Mutations in a minibinder directed at a peptidylprolyl isomerase

The target is a peptidylprolyl isomerase from a bilaterian animal, an enzyme of the kind that interconverts cis and trans peptide bonds preceding proline. Its site is an aromatic pocket with a charged edge on one side and a proline-rich loop on another.

Target sequence: MGVTKETKKPGNGQCPQRGQTVGVHYVGTLTNGQKFDSSRDRNKIFEFGLGMGQVIRGWDEGVAQMSIGEVAVLTCTPDYAYGPQGYPPVIPPNSTLLFEVELIHIK

Starting minibinder, 77 residues: QKLREEKKKELEKYYELFMKIPPEKGIILQRIKDEFEDLVLENDVDEKEKLKIILKVAKKYMPEEDYEKVKKEVEKQ

This is the structural model for those sequences.
Amino acid sequence: MGVTKETKKPGNGQCPQRGQTVGVHYVGTLTNGQKFDSSRDRNKIFEFGLGMGQVIRGWDEGVAQMSIGEVAVLTCTPDYAYGPQGYPPVIPPNSTLLFEVELIHIK
Amino acid sequence: QKLREEKKKELEKYYELFMKIPPEKGIILQRIKDEFEDLVLENDVDEKEKLKIILKVAKKYMPEEDYEKVKKEVEKQ
């Protein structure tokens, strides 16, 4: 299955709807533990339109199941991430990606 | 600071130079934007140099195929 969610910290039950703008912090790692990106390192909340194809499919489906304040690890298979080609040099081909995501706000 | 946010608005025309690269890679595109902004907002950088910085940043985070598309757009002005 393309994305799984393991909740680390529960949210308050307010879930976003398709089309809303959500703000998150995230840390992305490869399966070998190597960090490839972090919004926390840049100290900038990342915002995107949920369910709009602005992010990988694993995020559109995984973040839709989160509520405000929740911290969860989304594990995204390649077909729910960047696929057979990846997006080099940042994402290697056929990468399963782990994202520790915190849902900060819904606008 | 408020001035920094106003300068960011002036940069939107440059962001369109790489927003045509399909498909949209949200977090990677945002990382490119963030690094570009850091390089140009902390220095007094003219238009020609901003275009060079876009190419430098794009090369860092994009496959060759996508970088070449950005390069062609920059060359068109």

The binder's second helix lies across this site. Its Ile27 sits among target Tyr26, Phe46, Trp59 and Phe99, while its Arg31 and Asp34 meet the charged edge formed by target Asp37, Arg42 and Lys44. Binder residues from Tyr61 to Asp66 cover the target loop around Tyr87. All structures and binding outcomes here are computational estimates, and none has been tested experimentally. Each mutant is made from the best design so far and compared with it; mutations always refer to the binder.

The first mutant is p.Ile27Trp/p.Ile28Tyr. Ile27 occupies the aromatic pocket, and Ile28 rests against target Tyr82 and Tyr87. Predicted affinity decreases sharply, and no reliable binding arrangement emerges. The two large rings may overfill spaces suited to compact aliphatic groups, although their separate effects are unknown.

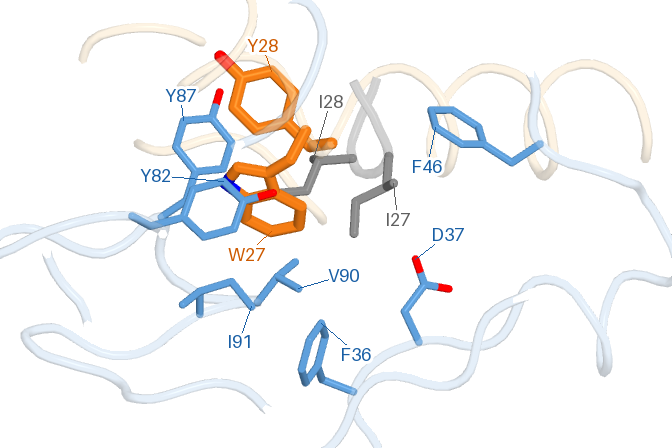
Mutations p.Ile27Trp/p.Ile28Tyr overlaid on the earlier pose near target Phe46, Tyr82 and Tyr87, with old side chains gray, new ones orange and target residues blue. Only one of the repeated predictions is pictured each time, with dashes for its possible hydrogen bonds; the text goes by what most predictions agree on, which may be fewer bonds.

Mutant p.Val45Pro alters a loop residue that has no stable contact with the target. The modelled interaction gets stronger. Pro45 also stays clear of the target, but binder Glu24 gains a main-chain hydrogen bond with target Gly53. Proline restricts backbone rotation and may steady the binder's fold. The mutation is carried forward.

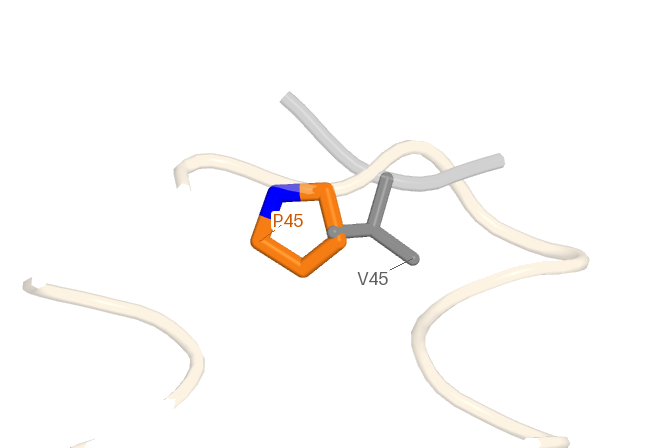
Mutation p.Val45Pro, with no target residue close enough to draw.

In p.Glu24Tyr/p.Lys25Tyr, the loop leading into the second helix changes. Glu24 makes the bond to Gly53, and Lys25 lies against target Tyr82 and Tyr87. The pair is predicted to be highly deleterious, leaving the binder's placement uncertain. Adjacent rigid rings may fit this rim less readily than flexible, charged side chains.

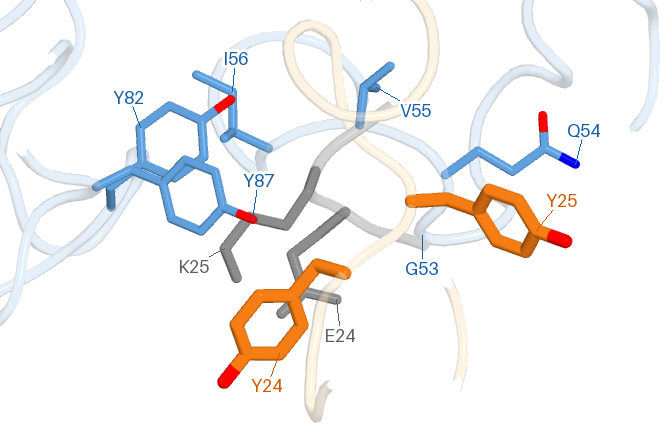
Mutations p.Glu24Tyr/p.Lys25Tyr near target Gly53, Gln54, Tyr82 and Tyr87.

Mutant p.Lys20Pro replaces a lysine just after the first helix that makes no persistent target contact. Predicted affinity decreases. Pro20 makes none either, and binder Ile27 now also touches target Val55. These contacts do not explain the loss.

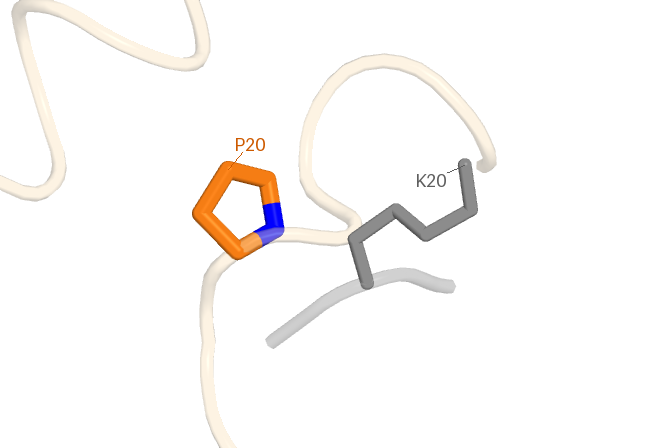
Mutation p.Lys20Pro, with no target residue within drawing range.

Mutant p.Lys56Glu reverses a charge in the third helix, at another position without a lasting target contact. The modelled interaction gets much weaker. Glu56 remains off the interface, and Ile27 again reaches Val55. A disturbed charge balance within the binder is possible, but the contacts offer no cause.

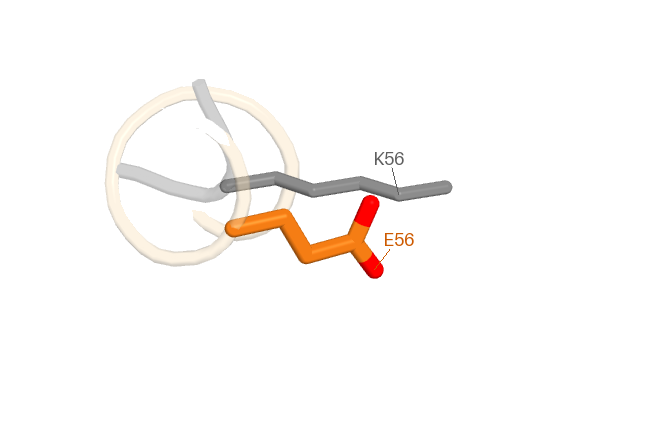
Mutation p.Lys56Glu, shown without target residues because none is nearby.

At the end of the first helix, p.Met19Ser shortens a side chain that does not engage the target. The change is predicted to be neutral and is not retained. Ser19 gains no contact, and the Glu24 bond to Gly53 disappears, suggesting that this bond contributes little.

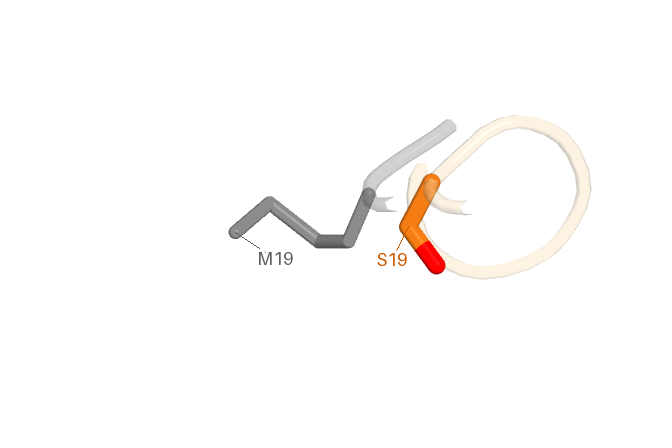
Mutation p.Met19Ser, too far from the target for its residues to be drawn.

Mutant p.Asp34Glu/p.Lys60Arg makes two charge-preserving substitutions. Asp34 forms salt bridges with target Arg42 and Lys44, whereas Lys60 only grazes target Pro89. Together they are predicted to be severely damaging, and the complex cannot be modelled with confidence. Glutamate's extra methylene could misplace the carboxylate, but an effect of Arg60 cannot be excluded.

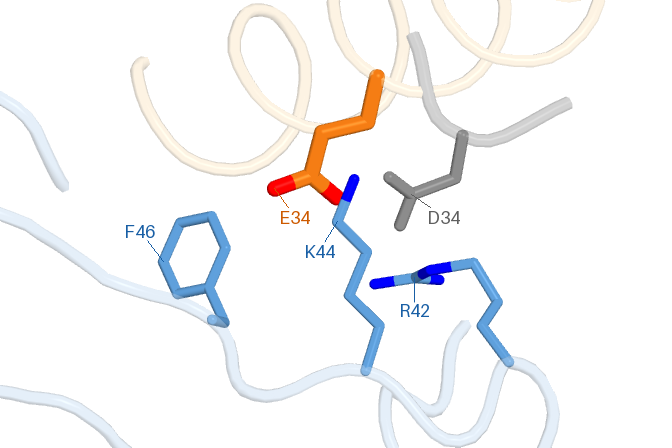
Mutation p.Asp34Glu beside target Arg42, Lys44 and Phe46.

Mutant p.Glu37Asp/p.Tyr61Pro involves both flanks of the site. Binder Glu37 pairs with target Lys44, and Tyr61 packs against target Val90. Predicted affinity decreases steeply, with no dependable bound position. The shorter acid may fall short of the lysine, while proline removes an aromatic surface and may distort the third helix.

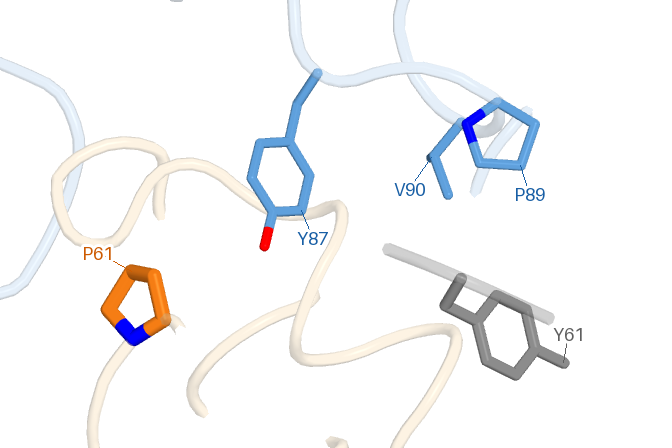
Mutation p.Tyr61Pro overlaid on the earlier pose near target Tyr87, Pro89 and Val90.

Mutant p.Ile27Trp/p.Arg31Ile changes the pocket residue and its neighbour one helical turn away. Arg31 forms a salt bridge with target Asp37, hydrogen-bonds to the backbone of target Phe36 and lies against the like-charged Arg42. The modelled interaction gets far weaker, and the binder finds no convincing fit. Isoleucine cannot make those polar bonds, and tryptophan may crowd the pocket. Both Trp27 mutants fare poorly, but neither tests it alone.

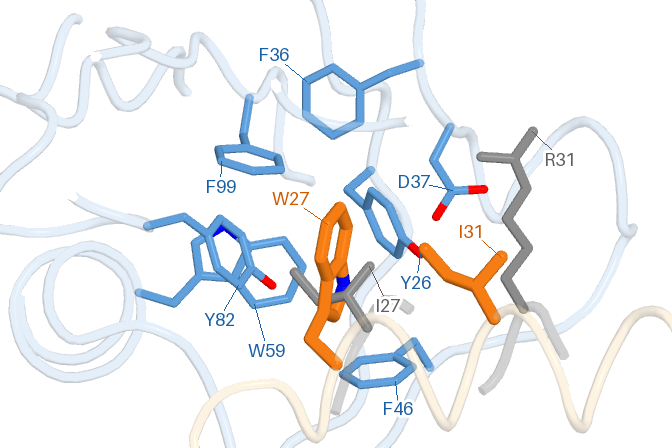
Mutations p.Ile27Trp/p.Arg31Ile among target Tyr26, Phe36, Asp37, Phe46 and Trp59.

In p.Asp34Trp/p.Asp38Tyr, aromatic residues replace two acids. Asp34 pairs with target Arg42 and Lys44, and Asp38 with Lys44. This combination is predicted to be strongly deleterious and yields no trustworthy complex. Adding bulk while removing the charges that complement this basic patch is a plausible cause.

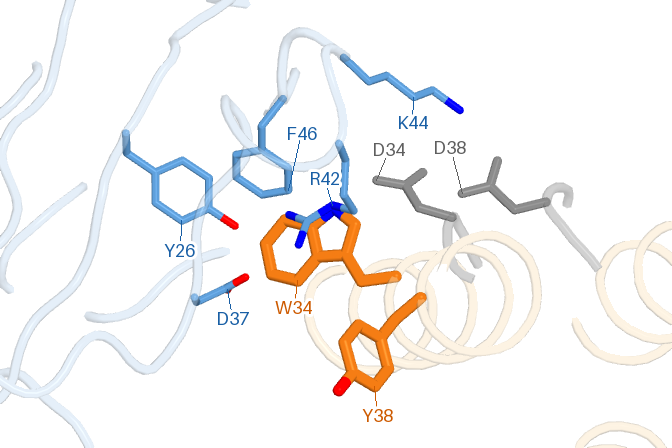
Mutations p.Asp34Trp/p.Asp38Tyr facing target Arg42, Lys44 and Phe46.

Mutant p.Glu24Asn/p.Pro63Trp alters two loops. Glu24 bonds to Gly53 through its backbone, and Pro63 nestles against target Tyr87 and Pro88. Predicted affinity decreases greatly, and the docking becomes ambiguous. Asparagine could make the same backbone bond, so the bulk of tryptophan seems the likelier cause, though this is not tested separately.

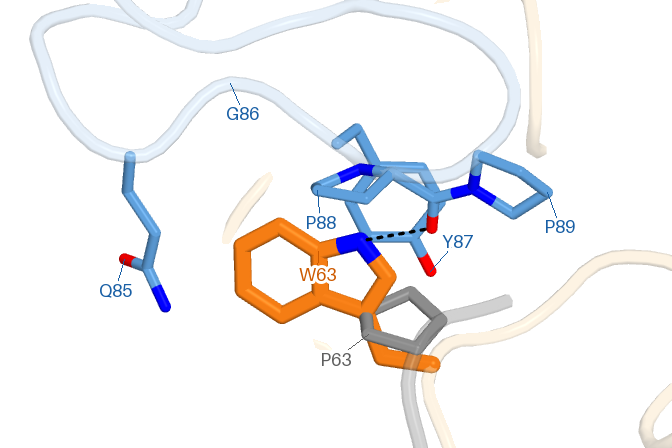
Mutation p.Pro63Trp beside target Tyr87, Pro88 and Pro89.

Mutant p.Arg31Lys keeps a positive charge at the position that bonds to target Asp37 and Phe36 and touches Arg42. It is predicted to be damaging. Lys31 still touches Asp37 but makes neither the salt bridge nor the hydrogen bond. In this setting, its single amino group appears unable to stand in for arginine's broad guanidinium.

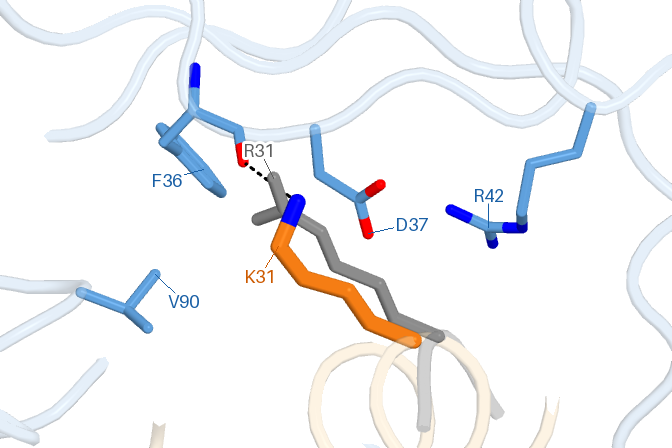
Mutation p.Arg31Lys near target Phe36, Asp37 and Arg42.

Mutant p.Met62Trp enlarges a loop residue that only brushes target Tyr87, Pro88 and Pro89. The modelled interaction gets much weaker, and no well-defined complex remains. Light contact need not mean spare room: a rigid indole may displace this loop where flexible methionine fits.

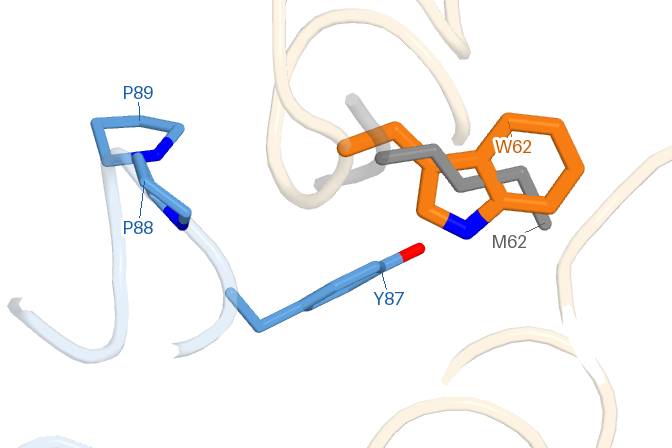
Mutation p.Met62Trp near target Tyr87, Pro88 and Pro89.

Next door, p.Pro63Val replaces the ring that sits against target Tyr87 and Pro88. Predicted affinity decreases. Val63 keeps both contacts and, having the amide hydrogen that proline lacks, adds a main-chain hydrogen bond with Pro88; the Glu24 bond to Gly53 is lost. Proline's hold on the loop's shape may be worth more than the new bond.

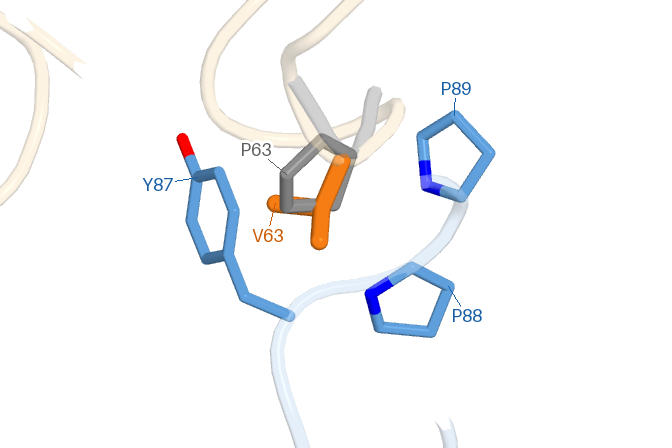
Mutation p.Pro63Val against target Tyr87, Pro88 and Pro89.

Mutant p.Lys20Pro/p.Leu39Ile combines the earlier loop substitution with a change in the second helix. Neither original residue has a sustained target contact. The pair is predicted to be highly advantageous, and both mutations are carried forward. The new residues also lie off the interface, yet Ile27 exchanges its contact with target Phe99 for one with Val55, and Asp34 trades its salt bridge to Lys44 for a backbone-mediated hydrogen bond.

The Val55 contact also appears in mutants predicted to bind more weakly, so it cannot by itself explain the gain. Because p.Lys20Pro alone lowers predicted affinity, Ile39 makes the difference, perhaps by adjusting how the helices pack. Whether it needs Pro20 to do so is unknown.

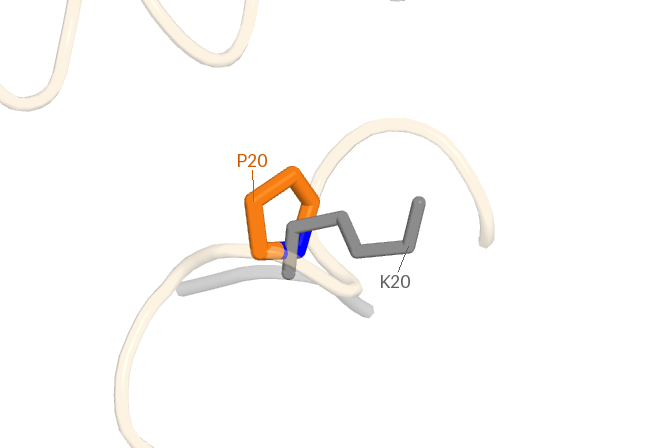
Mutation p.Lys20Pro, with no target residue near enough to show.

Mutant p.Glu37Leu puts a hydrophobic side chain in place of a binder acid that pairs with target Lys44. Predicted affinity decreases markedly. Leu37 makes no steady contact, and the hydrogen bond between Asp34 and Lys44 also disappears. Glutamate probably helps hold this flexible lysine against the helix.

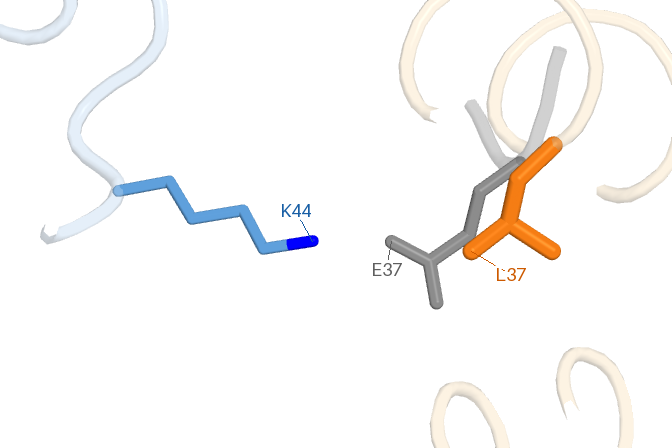
Mutation p.Glu37Leu opposite target Lys44.

Mutant p.Tyr61Lys replaces the aromatic ring lying on target Val90. It is predicted to be very deleterious, with no credible binding geometry. A flexible, charged chain is probably a poor cover for this nonpolar surface, an inference consistent with the mutant containing Pro61.

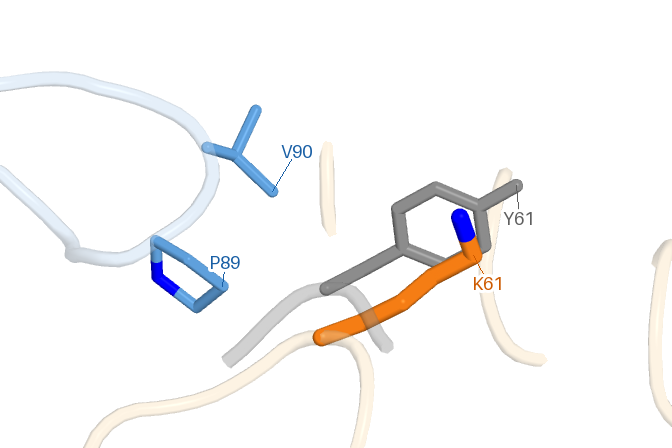
Mutation p.Tyr61Lys near target Pro89 and Val90.

Mutant p.Arg31Lys is now made in the design carrying Pro20 and Ile39, where Arg31 still bonds to target Asp37 and Phe36. Here it is predicted to be tolerated, with no clear gain, and arginine is retained. Lys31 loses the Phe36 hydrogen bond but keeps the Asp37 salt bridge and the contact with Arg42. The two lysine mutants together suggest that the salt bridge matters more, and that lysine's ability to form it depends on the surrounding design.

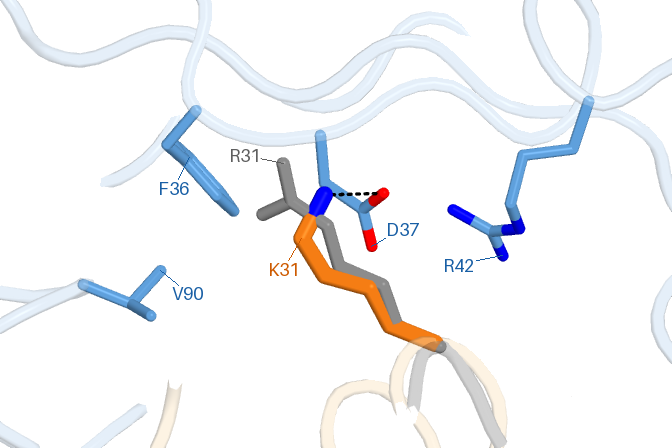
Mutation p.Arg31Lys alongside target Phe36, Asp37 and Arg42.

The best design overall is p.Lys20Pro/p.Leu39Ile/p.Val45Pro. Its interface is modelled with confidence and its predicted affinity is far above that of the starting design, although none of its mutated residues steadily touches the target.

Final sequence: QKLREEKKKELEKYYELFMPIPPEKGIILQRIKDEFEDIVLENDPDEKEKLKIILKVAKKYMPEEDYEKVKKEVEKQ

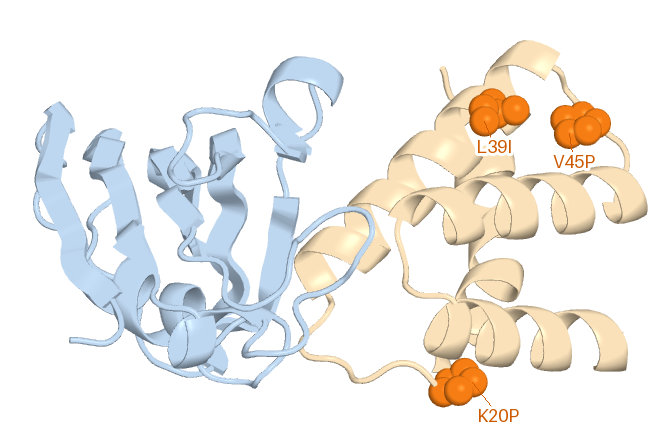
The final complex, with the target pale blue, the binder pale orange and side chains that differ from the start as orange spheres.

For this target, the predictions favor compact hydrophobic side chains at binder positions 27 and 28, the first in the aromatic pocket and the second against Tyr82 and Tyr87, although the evidence comes from paired mutations. Backbone bonding from binder Gly26 to target Gln54 accompanies this packing. At the charged edge, they favor a base at position 31 that reaches target Asp37, most dependably arginine, and acids at positions 34, 37 and 38 facing Arg42 and Lys44, with the most direct support for Glu37. Against the proline-rich loop, they favor aromatic Tyr61, flexible Met62 and rigid Pro63, with Asp66 hydrogen-bonding to target Tyr87.

The predictions argue against adding bulky aromatics to the interface, removing its acids, placing lysine against Val90 or reversing the charge of binder Lys56. The only predicted gains come from positions outside the contact surface, where a mutation's effect can depend on the others that accompany it.